# Fitting a minibinder to an LRAT domain-containing protein

A lone tryptophan stands out in this site on an LRAT domain-containing protein from Enterobacterales. It sits in a loop, while much of the remaining surface is a hydrophobic helix. The binder is a helical minibinder of 94 residues. All structures and binding effects here are computed, not measured.

Target sequence: MYRLLLLNFVDSFIDNCILSCVDEPAYGGIVQCELLFGLAAHSGIYVGNGDIVHLDGDGTVIKSKAKGFLDRLDGWNSAISVYTDCMDLTPQGCAQAAERAKAAVGQRYPYSLLDFNCHRFTARCVTGNSCPDIWLARHLDSFQKGDRWRVWQR

Starting design: QLLALFKDDEELIEFLLKQLKSFGNNSDKDAIKAFFRPIIEEAAEDEDDGERADEIVEQIDELVDDVDMDEFRRRAKNYFERFEEALEEFRERQ

Predicted starting complex, target first:
Amino acid sequence: MYRLLLLNFVDSFIDNCILSCVDEPAYGGIVQCELLFGLAAHSGIYVGNGDIVHLDGDGTVIKSKAKGFLDRLDGWNSAISVYTDCMDLTPQGCAQAAERAKAAVGQRYPYSLLDFNCHRFTARCVTGNSCPDIWLARHLDSFQKGDRWRVWQR
Amino acid sequence: QLLALFKDDEELIEFLLKQLKSFGNNSDKDAIKAFFRPIIEEAAEDEDDGERADEIVEQIDELVDDVDMDEFRRRAKNYFERFEEALEEFRERQ
């Protein structure tokens, strides 16, 4: 148990303090944060001005600043870093993803749809697909435009 | 469940906080490398692959060699402050 926490800490520390960060995500870029010290993830779409659109745990699409996006699980999992889709050092984005995300703010997706989560919302914004086959954070790698995830240096 | 994870690892969290604070104030490349080596070596023992641990340590050492130490200290201090803030918010919700 503690070794997984140490490895996830090492990865987080390297990403934040050693590897290059970016100053801001691109408009319509995918962002994610780590939950449970890297055992899970939460994702959304950057829409400019420090704002992220994402599906909150209560099933409402909301717009948050980075702090509100990182505050998951009632603050129990206050993730430290927002990661964004990059080609090497260059943030990647899609303007249509941002427009779809902004248009969805305020919509509700009841919890009775057990297969609908934040990653599926993110994938719908990126692809325009009403029913994408995305269930887990590892599936987001198939939709990123870049080749890596870099920390947003806020 | 999630609370149980944090509760079981309190000493680990305090160790990490002390180390992070040290990096932000008065660190050099040798201190960074010395911190990571035993952690990676211990983690690799579960996977039965000590050769991979040596490779990971070498890759980390190479990354550290290219670090701008003034920028590293600034970033490490910022990271410590965020880590400490996140931990305090967690404890307040206990």

Each mutant is made from, and compared with, the working design, meaning the best so far. Residues belong to the binder unless marked as the target's.

## Binder helix 1

Problem: Is L3->F worth making?

Solution: Not for binding; no change is expected. Neither side chain holds a steady target contact from this helix 1 position, so the starting design stays.

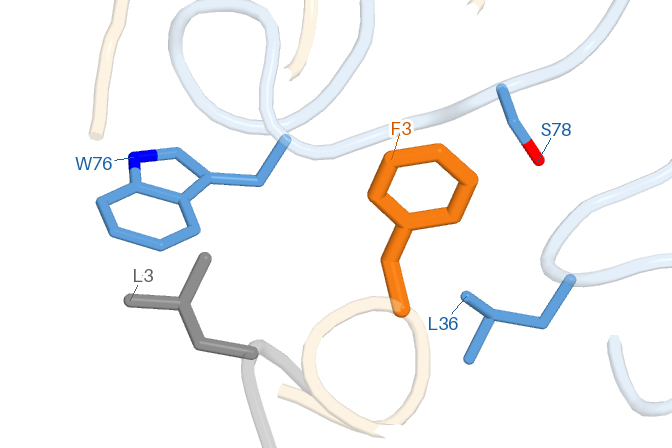
L3->F near target L36, W76 and S78, with the old side chain gray, the new one orange and target residues blue. Here and below, any dashes link polar atoms that lie close in one sampled model; only those that persist from model to model count as bonds in the text.

Problem: Does L20->A make a better binder than the working design?

Solution: No, they are predicted to be on par, and L20 stays. Alanine gives up leucine's packing on target F9 and F13, but F80 now reaches both rings, which may compensate.

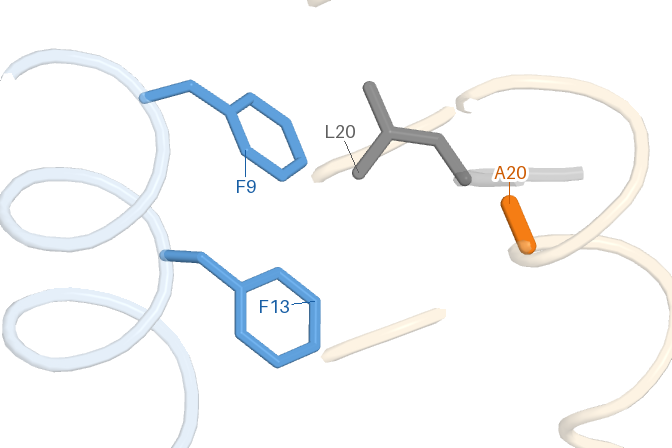
L20->A with target F9 and F13.

## Around the target's hydrophobic helix

Problem: How do L16->N, A43->L and F72->Y together affect binding?

Solution: Very unfavourably: predicted binding suffers greatly, and all are dropped. N16 loses leucine's packing on target F9. In helix 2, L43 adds target R3 and L6 to its contacts, while Y72 in helix 4 keeps target F13, C17 and I18. No single mutation can be blamed.

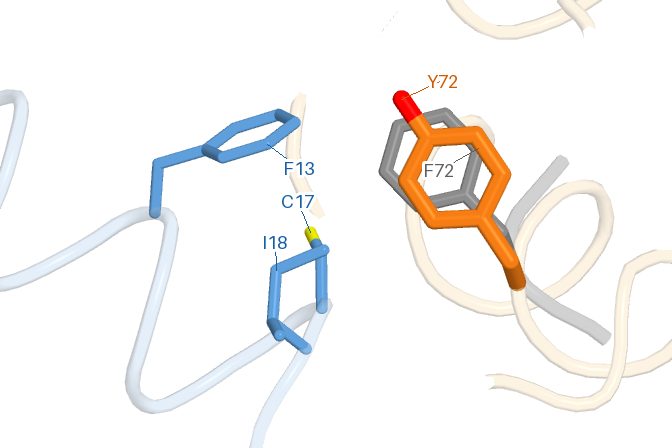
F72->Y with target F13, C17 and I18.

Problem: Is combining F36->L, Y79->F and F83->R a gain or a loss?

Solution: A predicted gain, and this becomes the working design. In helix 2, L36 keeps only target F13. In helix 4, F79 retains tyrosine's packing without its hydrogen bond to target S12, and R83 stays on target I80 while adding a hydrogen bond to the target's S78 backbone. That bond may help, but its effect is not isolated.

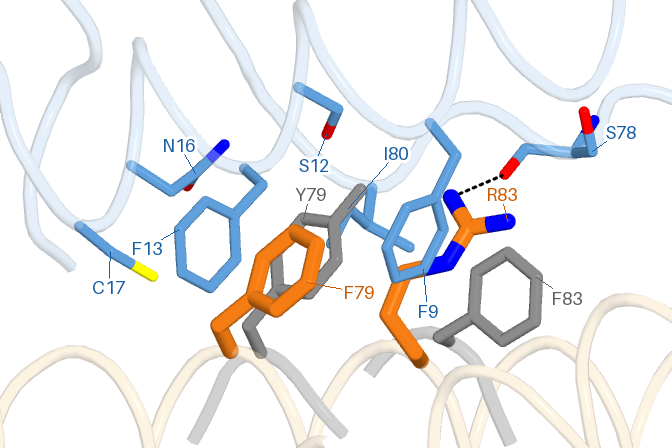
Y79->F and F83->R with target F9, S12, F13, N16, C17, S78 and I80.

Problem: Are L16->R, L63->I and R82->I worth making together?

Solution: Probably not; binding is predicted to fall steeply, so none is kept. R16 leaves target F9, while I63 in helix 3 still meets target L19. In helix 4, I82 keeps target I80 but loses arginine's packing and hydrogen bond with target R154. Either site could account for the fall.

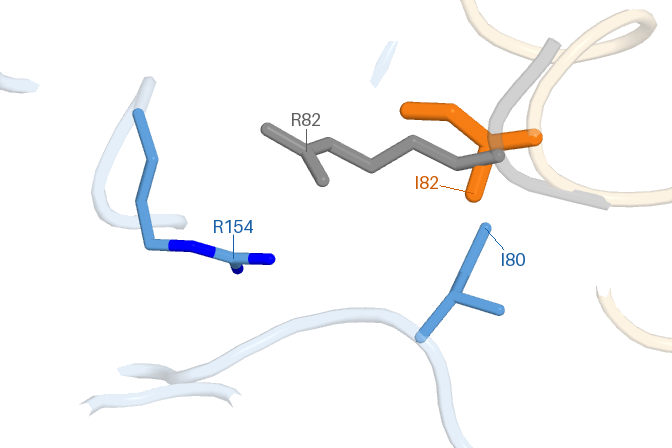
R82->I with target I80 and R154.

Problem: Does the F35->L mutant bind better than the working design?

Solution: No, it is modelled as a far poorer binder, and F35 stays. This helix 2 ring rests against target F9 and F13, whereas leucine makes no lasting contact. Those aromatic partners probably need the reach and flat face of a ring.

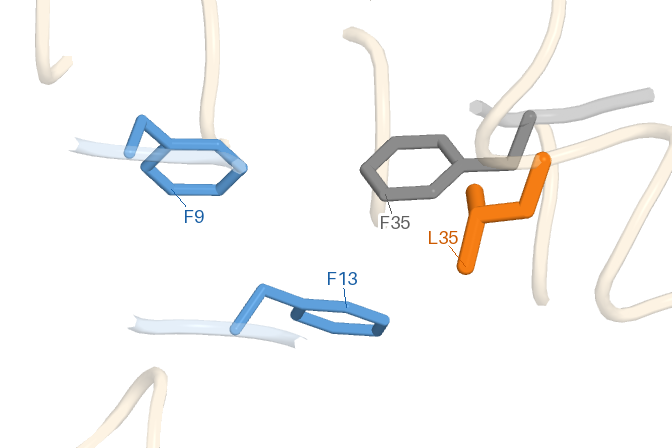
F35->L with target F9 and F13.

Problem: What is the effect of L16->E on binding?

Solution: Neutral: computed binding is about unaltered, and L16 remains. Glutamate still lies against target F9, perhaps through its methylene groups, so leucine appears replaceable here.

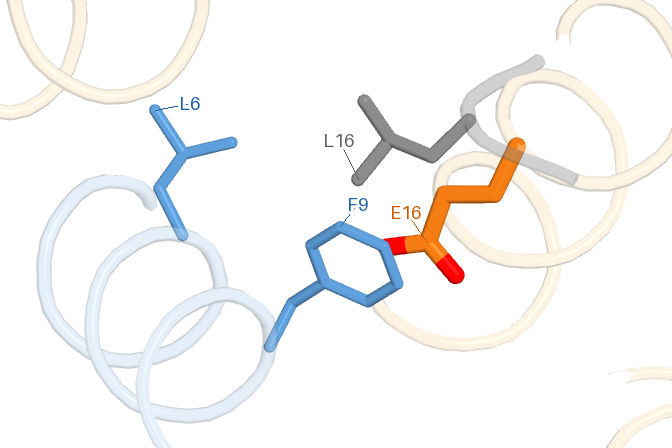
L16->E with target L6 and F9.

Problem: Do L16->I, I39->V and R82->Y add up to a gain or a loss?

Solution: A large predicted loss, and they are discarded. I16 keeps target F9 and adds target L6, which the shorter V39 in helix 2 gives up. Y82 loses target R154, and F35 comes off both target phenylalanines. The cause may be shared.

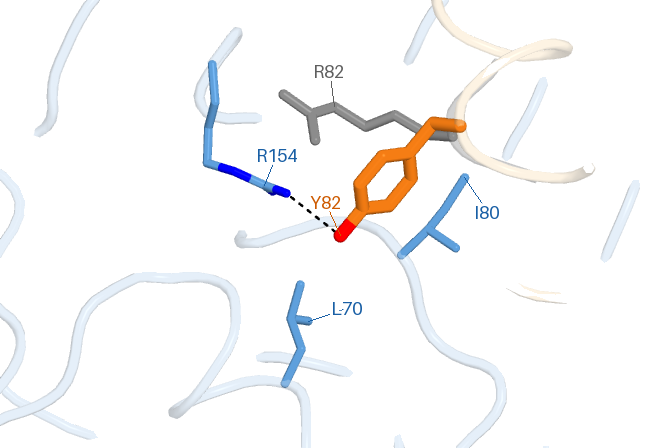
R82->Y with target L70, I80 and R154.

## Binder helix 4 and a loop

Problem: Is F79->W worthwhile?

Solution: Probably not; binding is predicted to fall, so F79 stays. Tryptophan touches the same target residues and adds a hydrogen bond to target S12. The contacts do not explain the loss, though the larger ring may fit less comfortably.

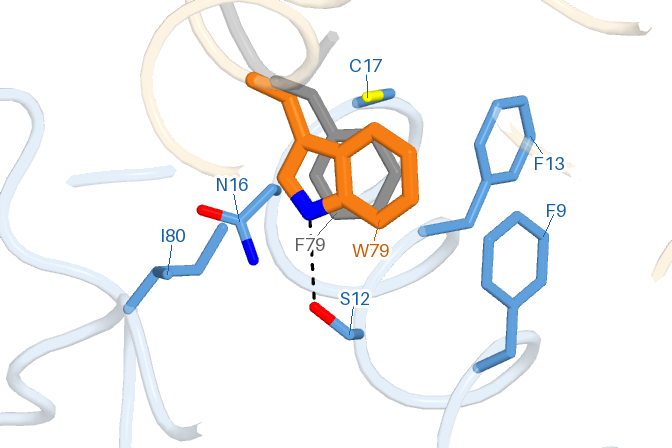
F79->W with target F9, S12, F13, N16, C17 and I80.

Problem: Do E45->P, F72->W and R75->I yield a better binder?

Solution: No, a far poorer one is predicted, and it is set aside. In the working design, loop residue E45 pairs with target R3, F72 covers target F13, C17 and I18, and R75 hydrogen-bonds to the target backbone at N16 and L19. The mutant cannot be placed reliably, so its contacts are unknown, although an isoleucine side chain cannot donate such bonds.

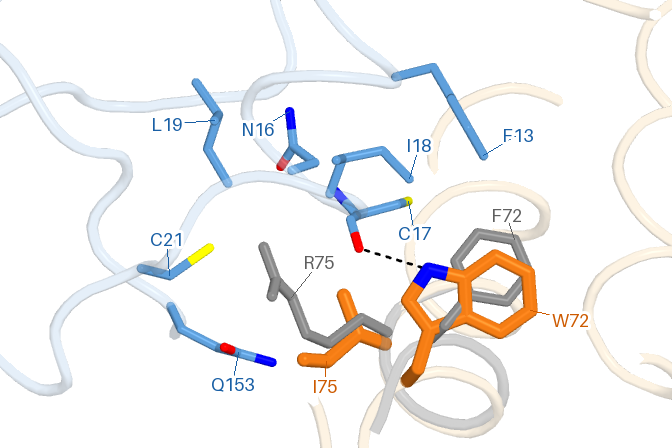
R75->I and F72->W with target F13, N16, C17, I18 and L19.

## Along the target's helix and loops

Problem: How does I13->M affect binding?

Solution: Favourably: modelled binding improves, and M13 joins the working design. From helix 1, isoleucine only grazes target F9, whereas methionine settles against it, probably thanks to its longer, flexible chain.

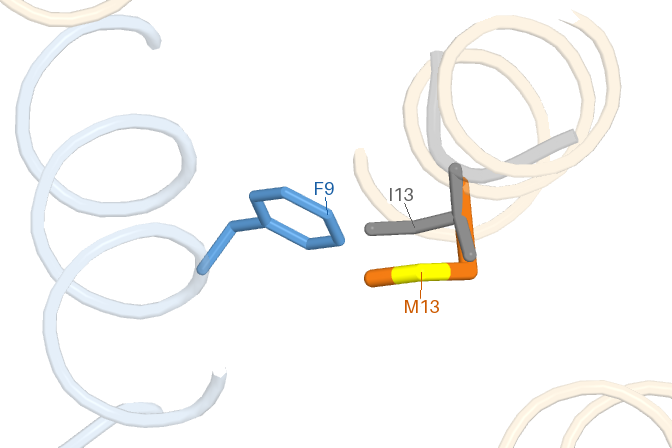
I13->M with target F9.

Problem: Is the mutant with A43->E, R82->W and R93->K a gain or a loss?

Solution: A large computed loss, so it is not kept. E43 trades a backbone hydrogen bond to target R3 for a salt bridge and leaves target L6. W82 keeps its packing but not the hydrogen bond to target R154. Near the end of helix 4, K93 loses the salt bridge to target D71 and the hydrogen bond to target G75. These losses may add up.

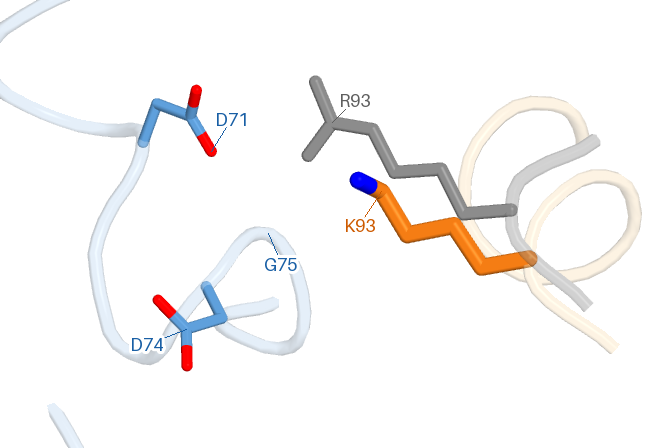
R93->K with target D71, D74 and G75.

Problem: Is it worth combining E42->L, D46->Q and L63->I?

Solution: Probably not; much weaker binding is expected, and the working design stands. In helix 2, E42 rests on target Y2 and L6, but leucine merely brushes the surface. In the loop, neutral Q46 touches target R3 without aspartate's salt bridge. I63 keeps target L19. The lost charge pair is one plausible cause.

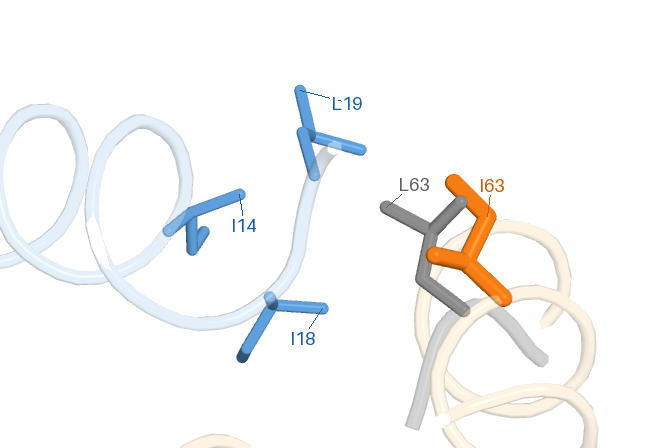
L63->I with target I14, I18 and L19.

Problem: Do L36->W, I60->E and Q94->G improve on the working design?

Solution: No, predicted binding is far poorer, and they are dropped. W36 shifts from target F13 to target I14 and I18, and terminal G94, like glutamine, hardly reaches target W76. In helix 3, E60 loses isoleucine's contact with target I14. A charge probably suits that greasy patch poorly, though it is not tested alone.

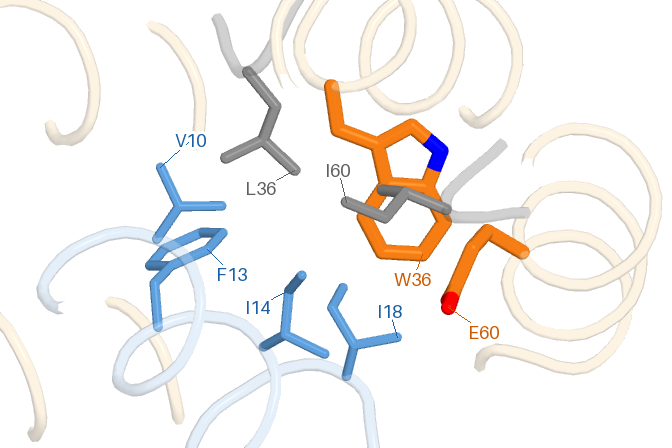
L36->W and I60->E with target V10, F13, I14 and I18.

Problem: What does A43->V do to binding?

Solution: The predicted effect is neutral, and A43 stays. Valine keeps target L6 and L7 but loses the backbone hydrogen bond to target R3, suggesting that this bond is dispensable.

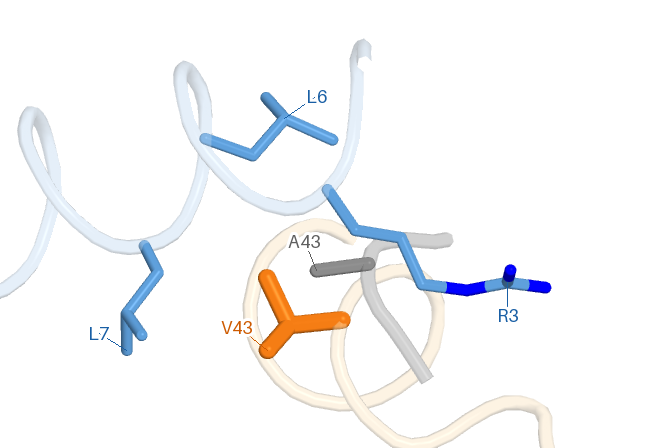
A43->V with target R3, L6 and L7.

Problem: Is M13->Y a gain or a loss?

Solution: A predicted loss, so M13 remains. Tyrosine loses target F9 and finds no steady partner. Its rigid ring presumably cannot follow methionine's path.

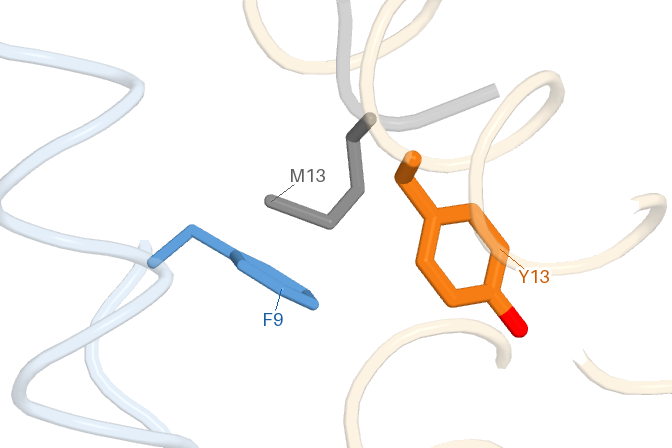
M13->Y with target F9.

## The whole interface

The best design carries I13->M, F36->L, Y79->F and F83->R, and is predicted to bind far better than the start, with a confidently modelled interface.

Final design: QLLALFKDDEELMEFLLKQLKSFGNNSDKDAIKAFLRPIIEEAAEDEDDGERADEIVEQIDELVDDVDMDEFRRRAKNFFERREEALEEFRERQ

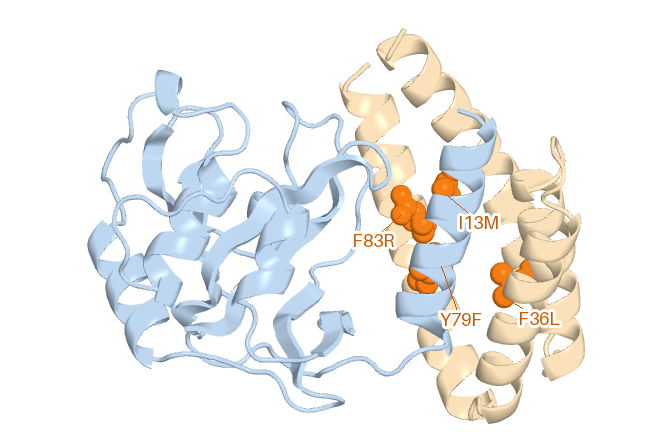
The final complex, with the target pale blue, the binder pale orange and side chains that differ from the start as orange spheres.

The predictions favour hydrophobic cover for target F9 and F13. The clearest evidence supports flexible methionine at binder position 13 and phenylalanine at 35 and 79, with F72, I39 and I60 extending the cover along the helix. Positions 3, 16, 20 and 43 each tolerate at least one substitution.

Around this core, the favoured design pairs D46 with target R3 and R93 with target D71, while arginines 75, 82, 83 and 93 hydrogen-bond to the target backbone. Support for these comes only from combined mutations. The predictions argue against leucine at 35, tryptophan at 79 and tyrosine at 13 and, less certainly, against a charge at 60 or replacing R82.